Mutations in an antibody Fv against a CheW-like protein

The target is a CheW-like domain-containing protein from Bradymonadaceae.

Target sequence: MELDVIRTRFGPLELAIELHEVSSVLDYGEGQGITLIDPAPRLGLRPLGGGHVGYVEPEFGPPLGIKIGEVHGFEKWTPANILSLPDWIANYLPDVLKGACGSDEKGEIVWLLDLRKLTEQG

Starting Fv, numbered sequentially along each chain: VH: QVHLVQSGSELKKPGASVKVSCKASGYTIADYLMKWVRQAPGQGLEWMGWIYPPLDTTAYAQGFTGRFVFSLDTSVDTAFLEISSLKTEDTGIYYCATNVKSDSSSSSGKSNLKSVWGRGTLVTVSS VL: QSVLTQPPSASGTPGQSVNISCSGSSSNVNNLFTYWYQQLPGTAPKLLIYRNNKRPSGVPDRFSGSKSDTSASLAISGLRSEDEADYYCATLNISDNVWLFGGGTKLTVL

Backbone model:
């Protein structure tokens, strides 16, 4: 399984977002009239200004914009890059994160955002 | 089985109002997107907009703001389209539609999308 | 207002392939998913292709979708008489957050 991801800086976090789940990436403010979801509260962060919006078209819901932070690159991940988190670590993380890659140039963890969890209600 | 059953044809004069119903069975309307489409006689399809109960959000396409209102009564799993101040150019067939997850064990292992449409409601506006 | 352009008609003979194009401004086609709908005479539309190239349950694989930078295409291989219908593409219109249909293509099977 090979995964194309969008790399973003989301406040203090490095995120990855699966490219195949995003129909387009827009500057914040370009997607007027769309419903916007801000992951920041679900990540324990205050709302962020600016950055980019990942535009998603769910199979069973309306078109949505998701604030994704500042896009700075695109990467291809292999199974060797993707870490399964142990249950004891996963239980401490926001449920909108579904994996990680432990190798970035500065030693930061890059978190894989779970877009499906962001678009669910209830 | 999932069905959308629409109300019967309407004949109205300009300036009147009409309320088209779309009753869902086989799923819970409060959990899914309901979409509306118009087709004027002999013409193509026009998306009108949608209503999405889980996020309490509604969107109307350009040209369908103002006189067109989507609503729901979740106690009877029914969606409504109300058109006020009817004009002759509102004449057409009005469809409701949704996408639902198939309940049969999905042969592909992922959620199977099933597109469900009402048969349409003809609204005729004539002086 | 954005426009999705389709040829008004297309034709083919049984067993052949046909392509139906859908083009618009780069913001409508290049950046967003394309959907395709089939409308048989006297019936409600049916979703044929979603997210550029995915088929709902029950749609045969002789229907396929593809997308390039400036346009989308619906391909129908192994053409059959029951494929005679109107075909519409659609994309999201970001300005109102609702989809926009193309003008439709009437497919005739000769």
């Amino acid at each position: 399984m090979e995964l194309d991801v969008i790399r973003t800086r989301f406040g203090p976090l490095e995120l990855a977002i699966e490219l195949h789940e995003v129909s387009s990436v827009l500057d914040y403010g370009e997607g007027q009239g769309i419903t916007l979801i801000d992951p920041a509260p679900r990540l324990g962060l205050r709302p962020l200004g600016g950055g980019h919006v990942g535009y998603v078209e769910p199979e069973f819901g309306p078109p949505l914009g998701i604030k994704i932070g500042e896009v700075h690159g695109f990467e291809k991940w292999t199974p060797a890059n993707i870490l399964s988190l142990p249950d004891w670590i996963a239980n401490y993380l926001p449920d909108v994160l579904k994996g990680a890659c432990g190798s970035d140039e500065k030693g930061e963890i890059v978190w894989l955002l779970d877009l499906r969890k962001l678009t669910e209600q209830g | 089985q999932v069905h959308l059953v629409q109300s019967g044809s309407e004949l109205k004069k300009p300036g009147a109002s009409v309320k088209v119903s779309c009753k869902a069975s086989g799923y819970t309307i409060a959990d899914y997107l309901m979409k509306w489409v118009r087709q004027a006689p002999g013409q193509g399809l026009e998306w009108m907009g949608w209503i999405y109960p889980p996020l309490d959000t509604t969107a109307y396409a350009q040209g369908f703001t103002g006189r067109f209102v989507f609503s729901l009564d979740t106690s009877v799993d029914t969606a409504f389209l109300e058109i006020s101040s009817l004009k002759t150019e509102d004449t057409g067939i009005y469809y409701c539609a949704t996408n639902v997850k198939s309940d049969s064990s999905s042969s592909s292992g992922k959620s199977n999308l099933k597109s469900v449409w009402g048969r349409g409601t003809l609204v005729t506006v004539s002086s | 207002q954005s426009v999705l352009t389709q040829p008004p008609s297309a034709s083919g003979t049984p067993g052949q392939s046909v392509n139906i194009s859908c083009s618009g401004s780069s913001s409508n086609v290049n950046n967003l998913f394309t959907y395709w709908y089939q409308q048989l005479p006297g019936t409600a539309p049916k979703l044929l292709i979603y997210r550029n190239n995915k088929r709902p349950s029950g749609v045969p694989d002789r229907f396929s979708g593809s997308k390039s930078d400036t346009s989308a295409s619906l391909a129908i291989s192994g053409l059959r008489s029951e494929d005679e219908a109107d075909y519409y593409c659609a994309t999201l219109n970001i300005s109102d957050n609702v989809w926009l249909f193309g003008g439709g293509t009437k497919l005739t099977v000769l």

All structures and effects here come from computational prediction, not measurement.

The first mutant has threonine in place of H:Ser111, phenylalanine in place of L:Tyr50 and threonine in place of L:Ser95 (H: and L: mark the binder's heavy and light chains, and target residues have no prefix). In a word, the prediction is neutral. The framework ring at L:50 rests against Glu59 with or without its hydroxyl, and the threonines only graze the target. The starting design remains the parent sequence.

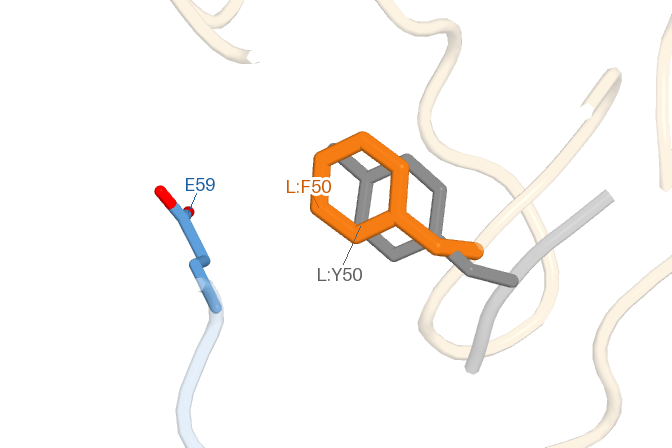
Phenylalanine in place of L:Tyr50 beside Glu59, with the old side chain gray, the new one orange and the target blue. In every panel, a dashed line is a polar contact in that particular model; only those that persist from model to model count as bonds in the text.

Next come lysine in place of H:Asn99 and valine in place of L:Ile94. The bottom line is far poorer predicted binding. In the parent sequence, H:Asn99 hydrogen-bonds to the Glu59 backbone and L:Ile94 touches Leu26 and Tyr55. Lysine may be too long for that bond and valine too short for that patch, but the mutant has no reliable pose to check.

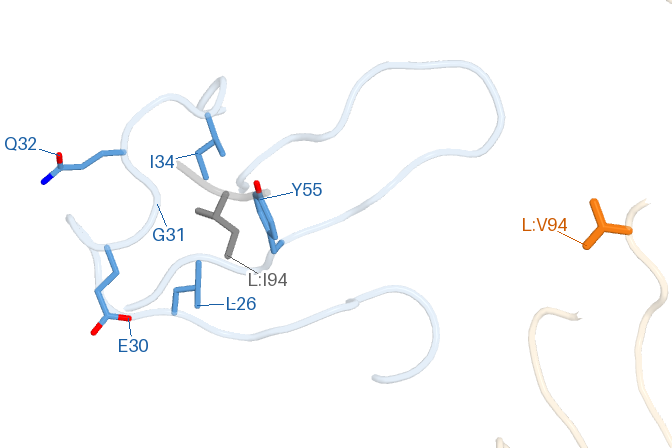
Valine in place of L:Ile94 near Leu26 and Tyr55, overlaid on the parent pose.

With arginine in place of L:Leu32 and tyrosine in place of L:Trp99, the binder is predicted to outperform the parent sequence. The CDR-L1 leucine hardly reached the target, whereas arginine contacts Leu19 and Ser23 and hydrogen-bonds to the backbone at Val22 and Ser23. In CDR-L3, tyrosine keeps tryptophan's contact with Pro63 and adds a hydrogen bond to Glu57. Either set of polar contacts could explain the gain, and both mutations are carried forward.

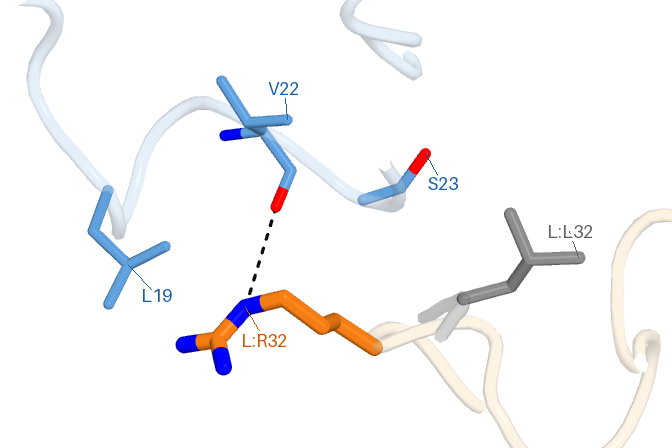
Arginine in place of L:Leu32 beside Leu19, Val22 and Ser23, with the old binder overlaid on the new pose.

Asparagine in place of H:Ser111 with valine in place of L:Phe33 is, in a word, worse in the prediction. Neither residue at H:111 makes steady contact, so suspicion falls on L:33, where the ring spanned Val22, Ser23 and Glu57 and valine reaches only Glu57. The salt bridge from L:Arg51 to Glu21 also disappears, though other contacts form.

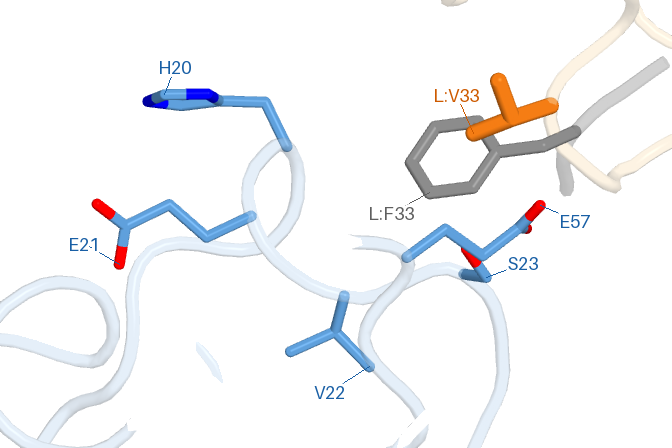
Valine in place of L:Phe33 near Val22, Ser23 and Glu57.

Now take asparagine in place of H:Tyr52, isoleucine in place of H:Lys101 and glutamine in place of L:Asn97. The upshot is much weaker predicted binding, with no trustworthy pose. The original residues lay against Gly61 and Pro62, Phe60, and Ile34 and Pro63, respectively. Aromatic rings sit well on proline, so losing the tyrosine is a plausible cause, though not an isolated one.

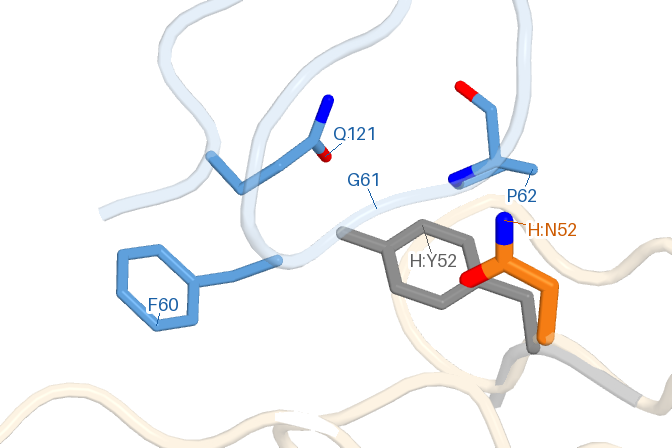
Asparagine in place of H:Tyr52 near Gly61 and Pro62, overlaid on the parent pose.

Given phenylalanine in place of L:Arg32, asparagine in place of L:Tyr50 and tryptophan in place of L:Asn97, the binder is predicted to fall far short of the parent sequence. No dependable pose emerges. Phenylalanine lacks arginine's hydrogen-bonding side chain, asparagine removes the ring beside Glu59, and tryptophan may crowd Ile34 and Pro63.

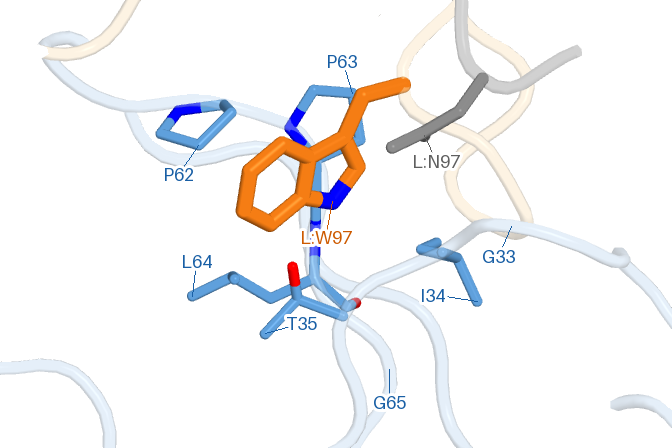
Tryptophan in place of L:Asn97 near Ile34 and Pro63, overlaid on the parent pose.

Phenylalanine in place of H:Leu33, arginine in place of H:Leu113 and arginine in place of L:Tyr99 can be summed up as far worse in the prediction. The old side chains met Pro62, Glu59 and Phe60, and Glu57 and Pro63, respectively. Arginine near glutamate sounds attractive, but these sites may need a close fit more than a charge. The pose is too uncertain to say.

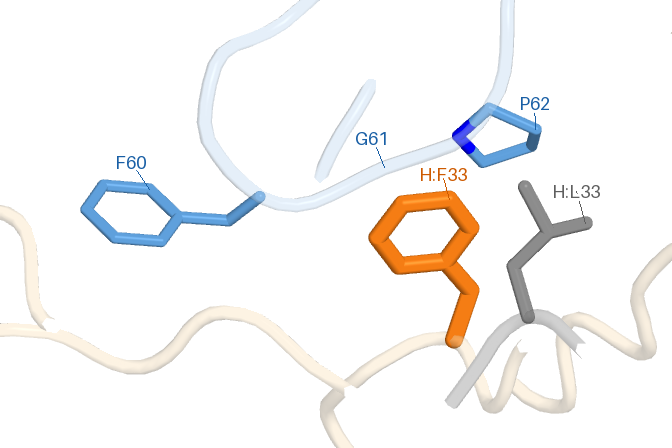
Phenylalanine in place of H:Leu33 beside Phe60, Gly61 and Pro62.

For valine in place of H:Leu113 and valine in place of L:Tyr35, the bottom line is a steep drop in predicted binding. The mutant cannot be placed with confidence. Valine has no hydroxyl to maintain L:Tyr35's hydrogen bond to Glu57, and less reach than leucine toward Glu59 and Phe60.

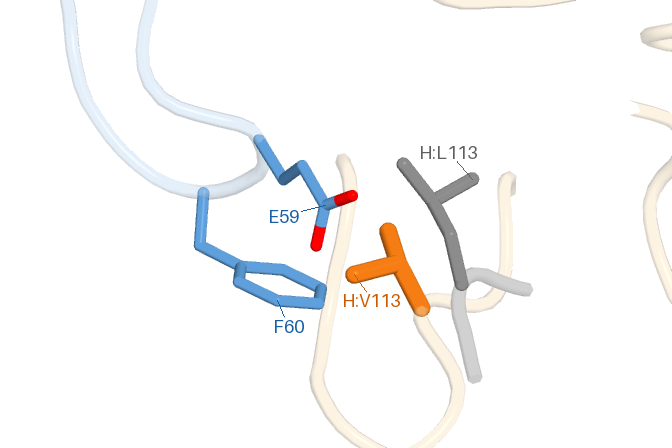
Valine in place of H:Leu113 near Glu59 and Phe60, overlaid on the parent pose.

With tyrosine in place of H:Leu33 and leucine in place of H:Tyr52, the binder is predicted to underperform the parent sequence. The ring effectively moves from CDR-H2 to CDR-H1. H:33 extends its contact from Pro62 to Phe60 and Gly61, while H:52 keeps Pro62 but loses Gly61. Touching more residues evidently need not help, and the ring may simply fit better at H:52.

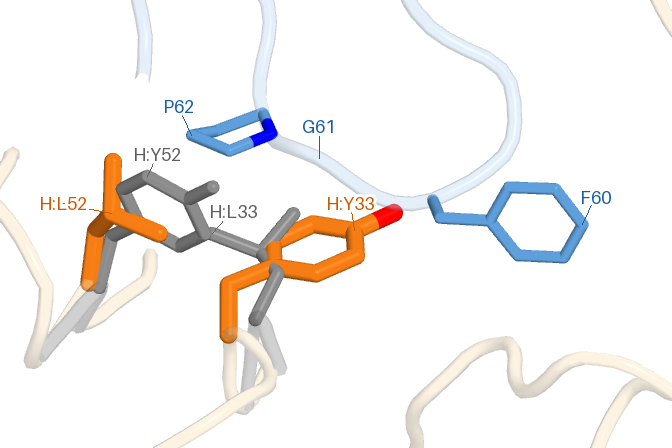
Tyrosine in place of H:Leu33 and leucine in place of H:Tyr52 along Phe60 to Pro62, with the old binder overlaid on the new pose.

Summed up, glycine in place of H:Leu55 with leucine in place of L:Tyr35 is predicted to be much worse, leaving the pose unresolved. Glycine removes the side chain that touched Gln121, and leucine cannot hydrogen-bond to Glu57. Two failures now involve a nonpolar residue at L:35, suggesting that this bond matters.

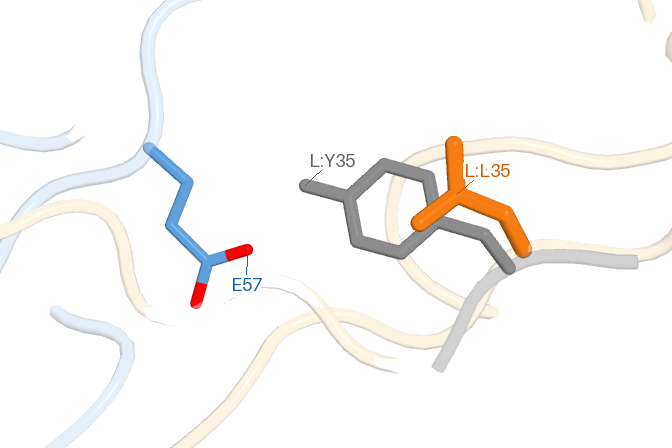
Leucine in place of L:Tyr35 near Glu57, overlaid on the parent pose.

The next mutant has arginine in place of H:Lys101, arginine in place of L:Lys54 and glycine in place of L:Asn97. The net result is improved predicted binding. H:Arg101 stays against Phe60 and forms a salt bridge with Glu120, despite the like charge of Arg116 nearby. L:54, previously without steady contact, now pairs with Glu59. Glycine gives up most contact with Ile34 and Pro63 but may let CDR-L3 settle closer, since L:Ser95 gains a backbone hydrogen bond with Gly33. H:Tyr52 also bonds to the Thr119 backbone. All three mutations join the parent sequence, their separate contributions unknown.

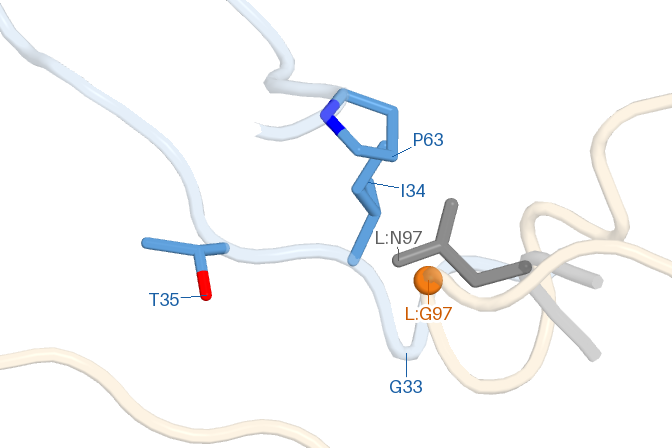
Glycine in place of L:Asn97 beside Gly33, Ile34 and Pro63.

Carrying phenylalanine in place of H:Trp50 and glutamine in place of H:Leu113, the binder is predicted to trail the parent sequence badly, with no credible pose. Phenylalanine offers less ring surface to Pro62 and Pro63, and glutamine puts a polar group where leucine met Glu59 and Phe60. Arginine, valine and glutamine at H:113 have all accompanied large losses, though never alone.

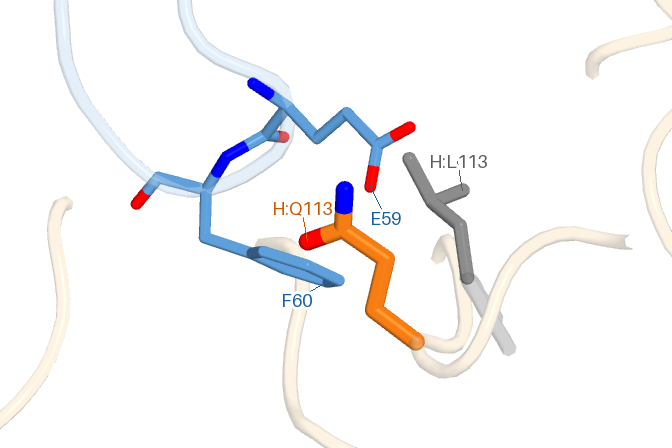
Glutamine in place of H:Leu113 near Glu59 and Phe60, overlaid on the parent pose.

The short verdict on arginine in place of H:Val100, glutamate in place of L:Arg32 and glycine in place of L:Leu92 is a far worse prediction. Valine only brushed Phe60, arginine was by now hydrogen-bonded to Ser24, and leucine touched Glu57 and Pro63. Glutamate may be repelled by this acidic surface, but without a reliable pose the cause stays open.

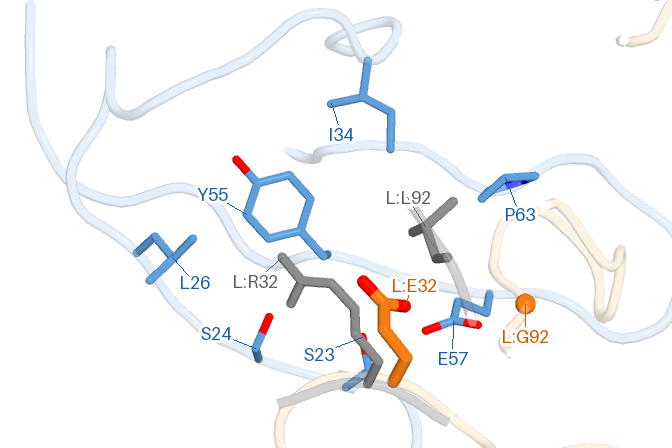
Glutamate in place of L:Arg32 and glycine in place of L:Leu92 near Ser24, Glu57 and Pro63, overlaid on the parent pose.

For proline in place of H:Thr57, lysine in place of L:Tyr35 and phenylalanine in place of L:Tyr99, the bottom line is poorer predicted binding. Both tyrosines hydrogen-bonded to Glu57. Lysine scarcely reaches it despite the favorable charge, and phenylalanine keeps the contacts with Glu57 and Pro63 but cannot make the bond. Proline loses a faint contact with Thr35, and the recently gained bonds to Thr119 and Gly33 vanish too.

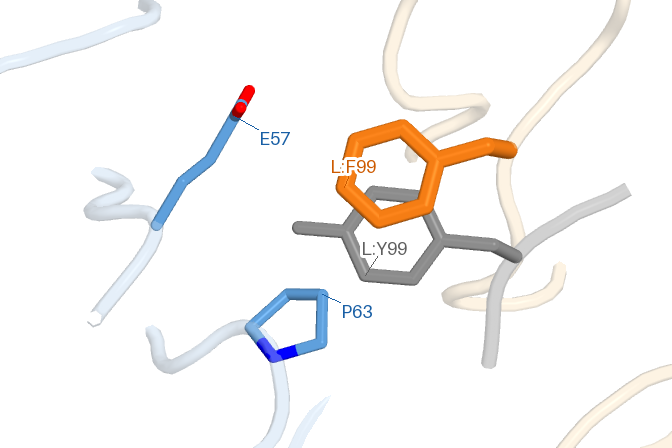
Phenylalanine in place of L:Tyr99 beside Glu57 and Pro63.

With valine in place of H:Leu33 and glycine in place of L:Leu92, the binder is predicted to beat the parent sequence. Valine keeps the contacts with Gly61 and Pro62, and its backbone now hydrogen-bonds to that of Phe60. A smaller side chain may allow a closer approach, consistent with the losses seen when H:33 was aromatic. H:Leu55 and H:Thr57 settle against Ile37 and Thr35. Glycine largely withdraws from Glu57 and Pro63, and L:Tyr99 loses its bond to Glu57 while L:Arg51 gains one to that residue's backbone. Both mutations are kept, which suggests glycine at L:92 was not by itself behind the earlier failure.

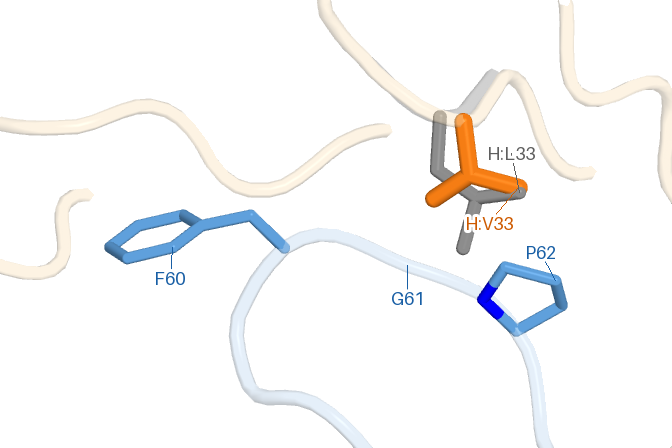
Valine in place of H:Leu33 beside Phe60, Gly61 and Pro62.

In a word, leucine in place of H:Tyr32 with lysine in place of L:Ile94 is predicted to be neutral. Leucine loses most of the ring's contact with Phe60, which H:Asn99 now touches. Lysine still lies along Ile34 and Tyr55 and adds a hydrogen bond to Ser24. Gains and losses may cancel, and the parent sequence stands.

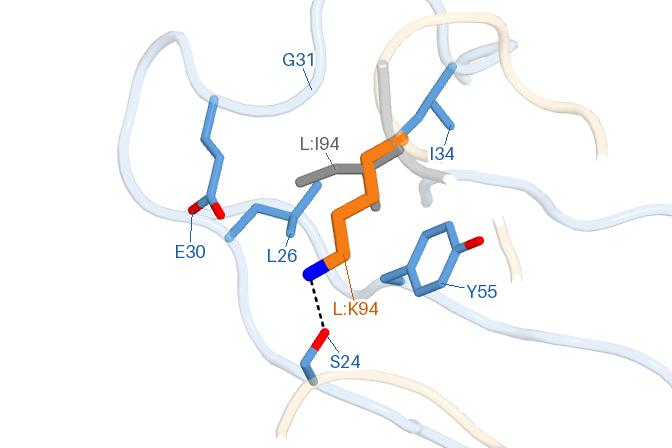
Lysine in place of L:Ile94 near Ser24, Ile34 and Tyr55.

The best design overall carries H:Val33, H:Arg101, L:Arg32, L:Arg54, L:Gly92, L:Gly97 and L:Tyr99. It has a confidently modelled interface and far better predicted binding than the start.

Final sequence: VH: QVHLVQSGSELKKPGASVKVSCKASGYTIADYVMKWVRQAPGQGLEWMGWIYPPLDTTAYAQGFTGRFVFSLDTSVDTAFLEISSLKTEDTGIYYCATNVRSDSSSSSGKSNLKSVWGRGTLVTVSS VL: QSVLTQPPSASGTPGQSVNISCSGSSSNVNNRFTYWYQQLPGTAPKLLIYRNNRRPSGVPDRFSGSKSDTSASLAISGLRSEDEADYYCATGNISDGVYLFGGGTKLTVL

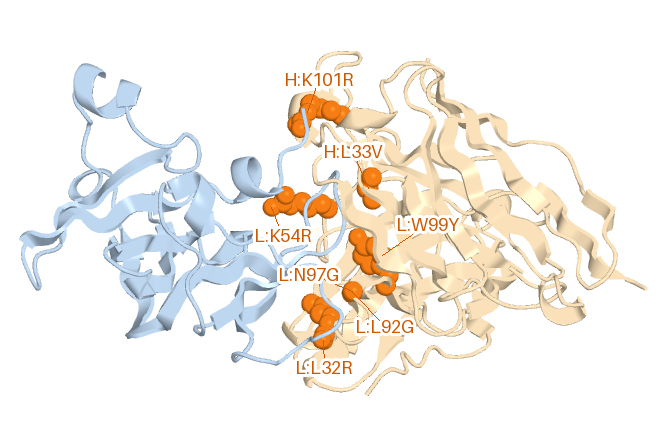
The final complex, with the target pale blue, the binder pale orange and the mutated side chains as orange spheres.

The predictions favor a binder that closely grips the target's loop from Glu57 to Pro63. The acidic end suits hydrogen-bond donors and well-placed positive charges: L:Tyr35 for Glu57, H:Asn99 for the Glu59 backbone, L:Arg54 for its side chain, and L:Arg51 for nearby Glu21. Rings at L:33 and L:50 flank the two loop glutamates, and arginine suits L:32. The stretch from Phe60 to Pro63 favors rings at H:50, H:52 and L:99, leucine at H:113 and arginine at H:101, with small residues at H:33, L:92 and L:97.

Most mutations were tested in groups, so the cautions are inferences. The predictions argue against bulk at H:33 or L:97, negative charge at L:32, shrinking the rings at H:50, H:52 or L:33, and replacing L:Tyr35 or H:Leu113, even with a positive residue next to a glutamate.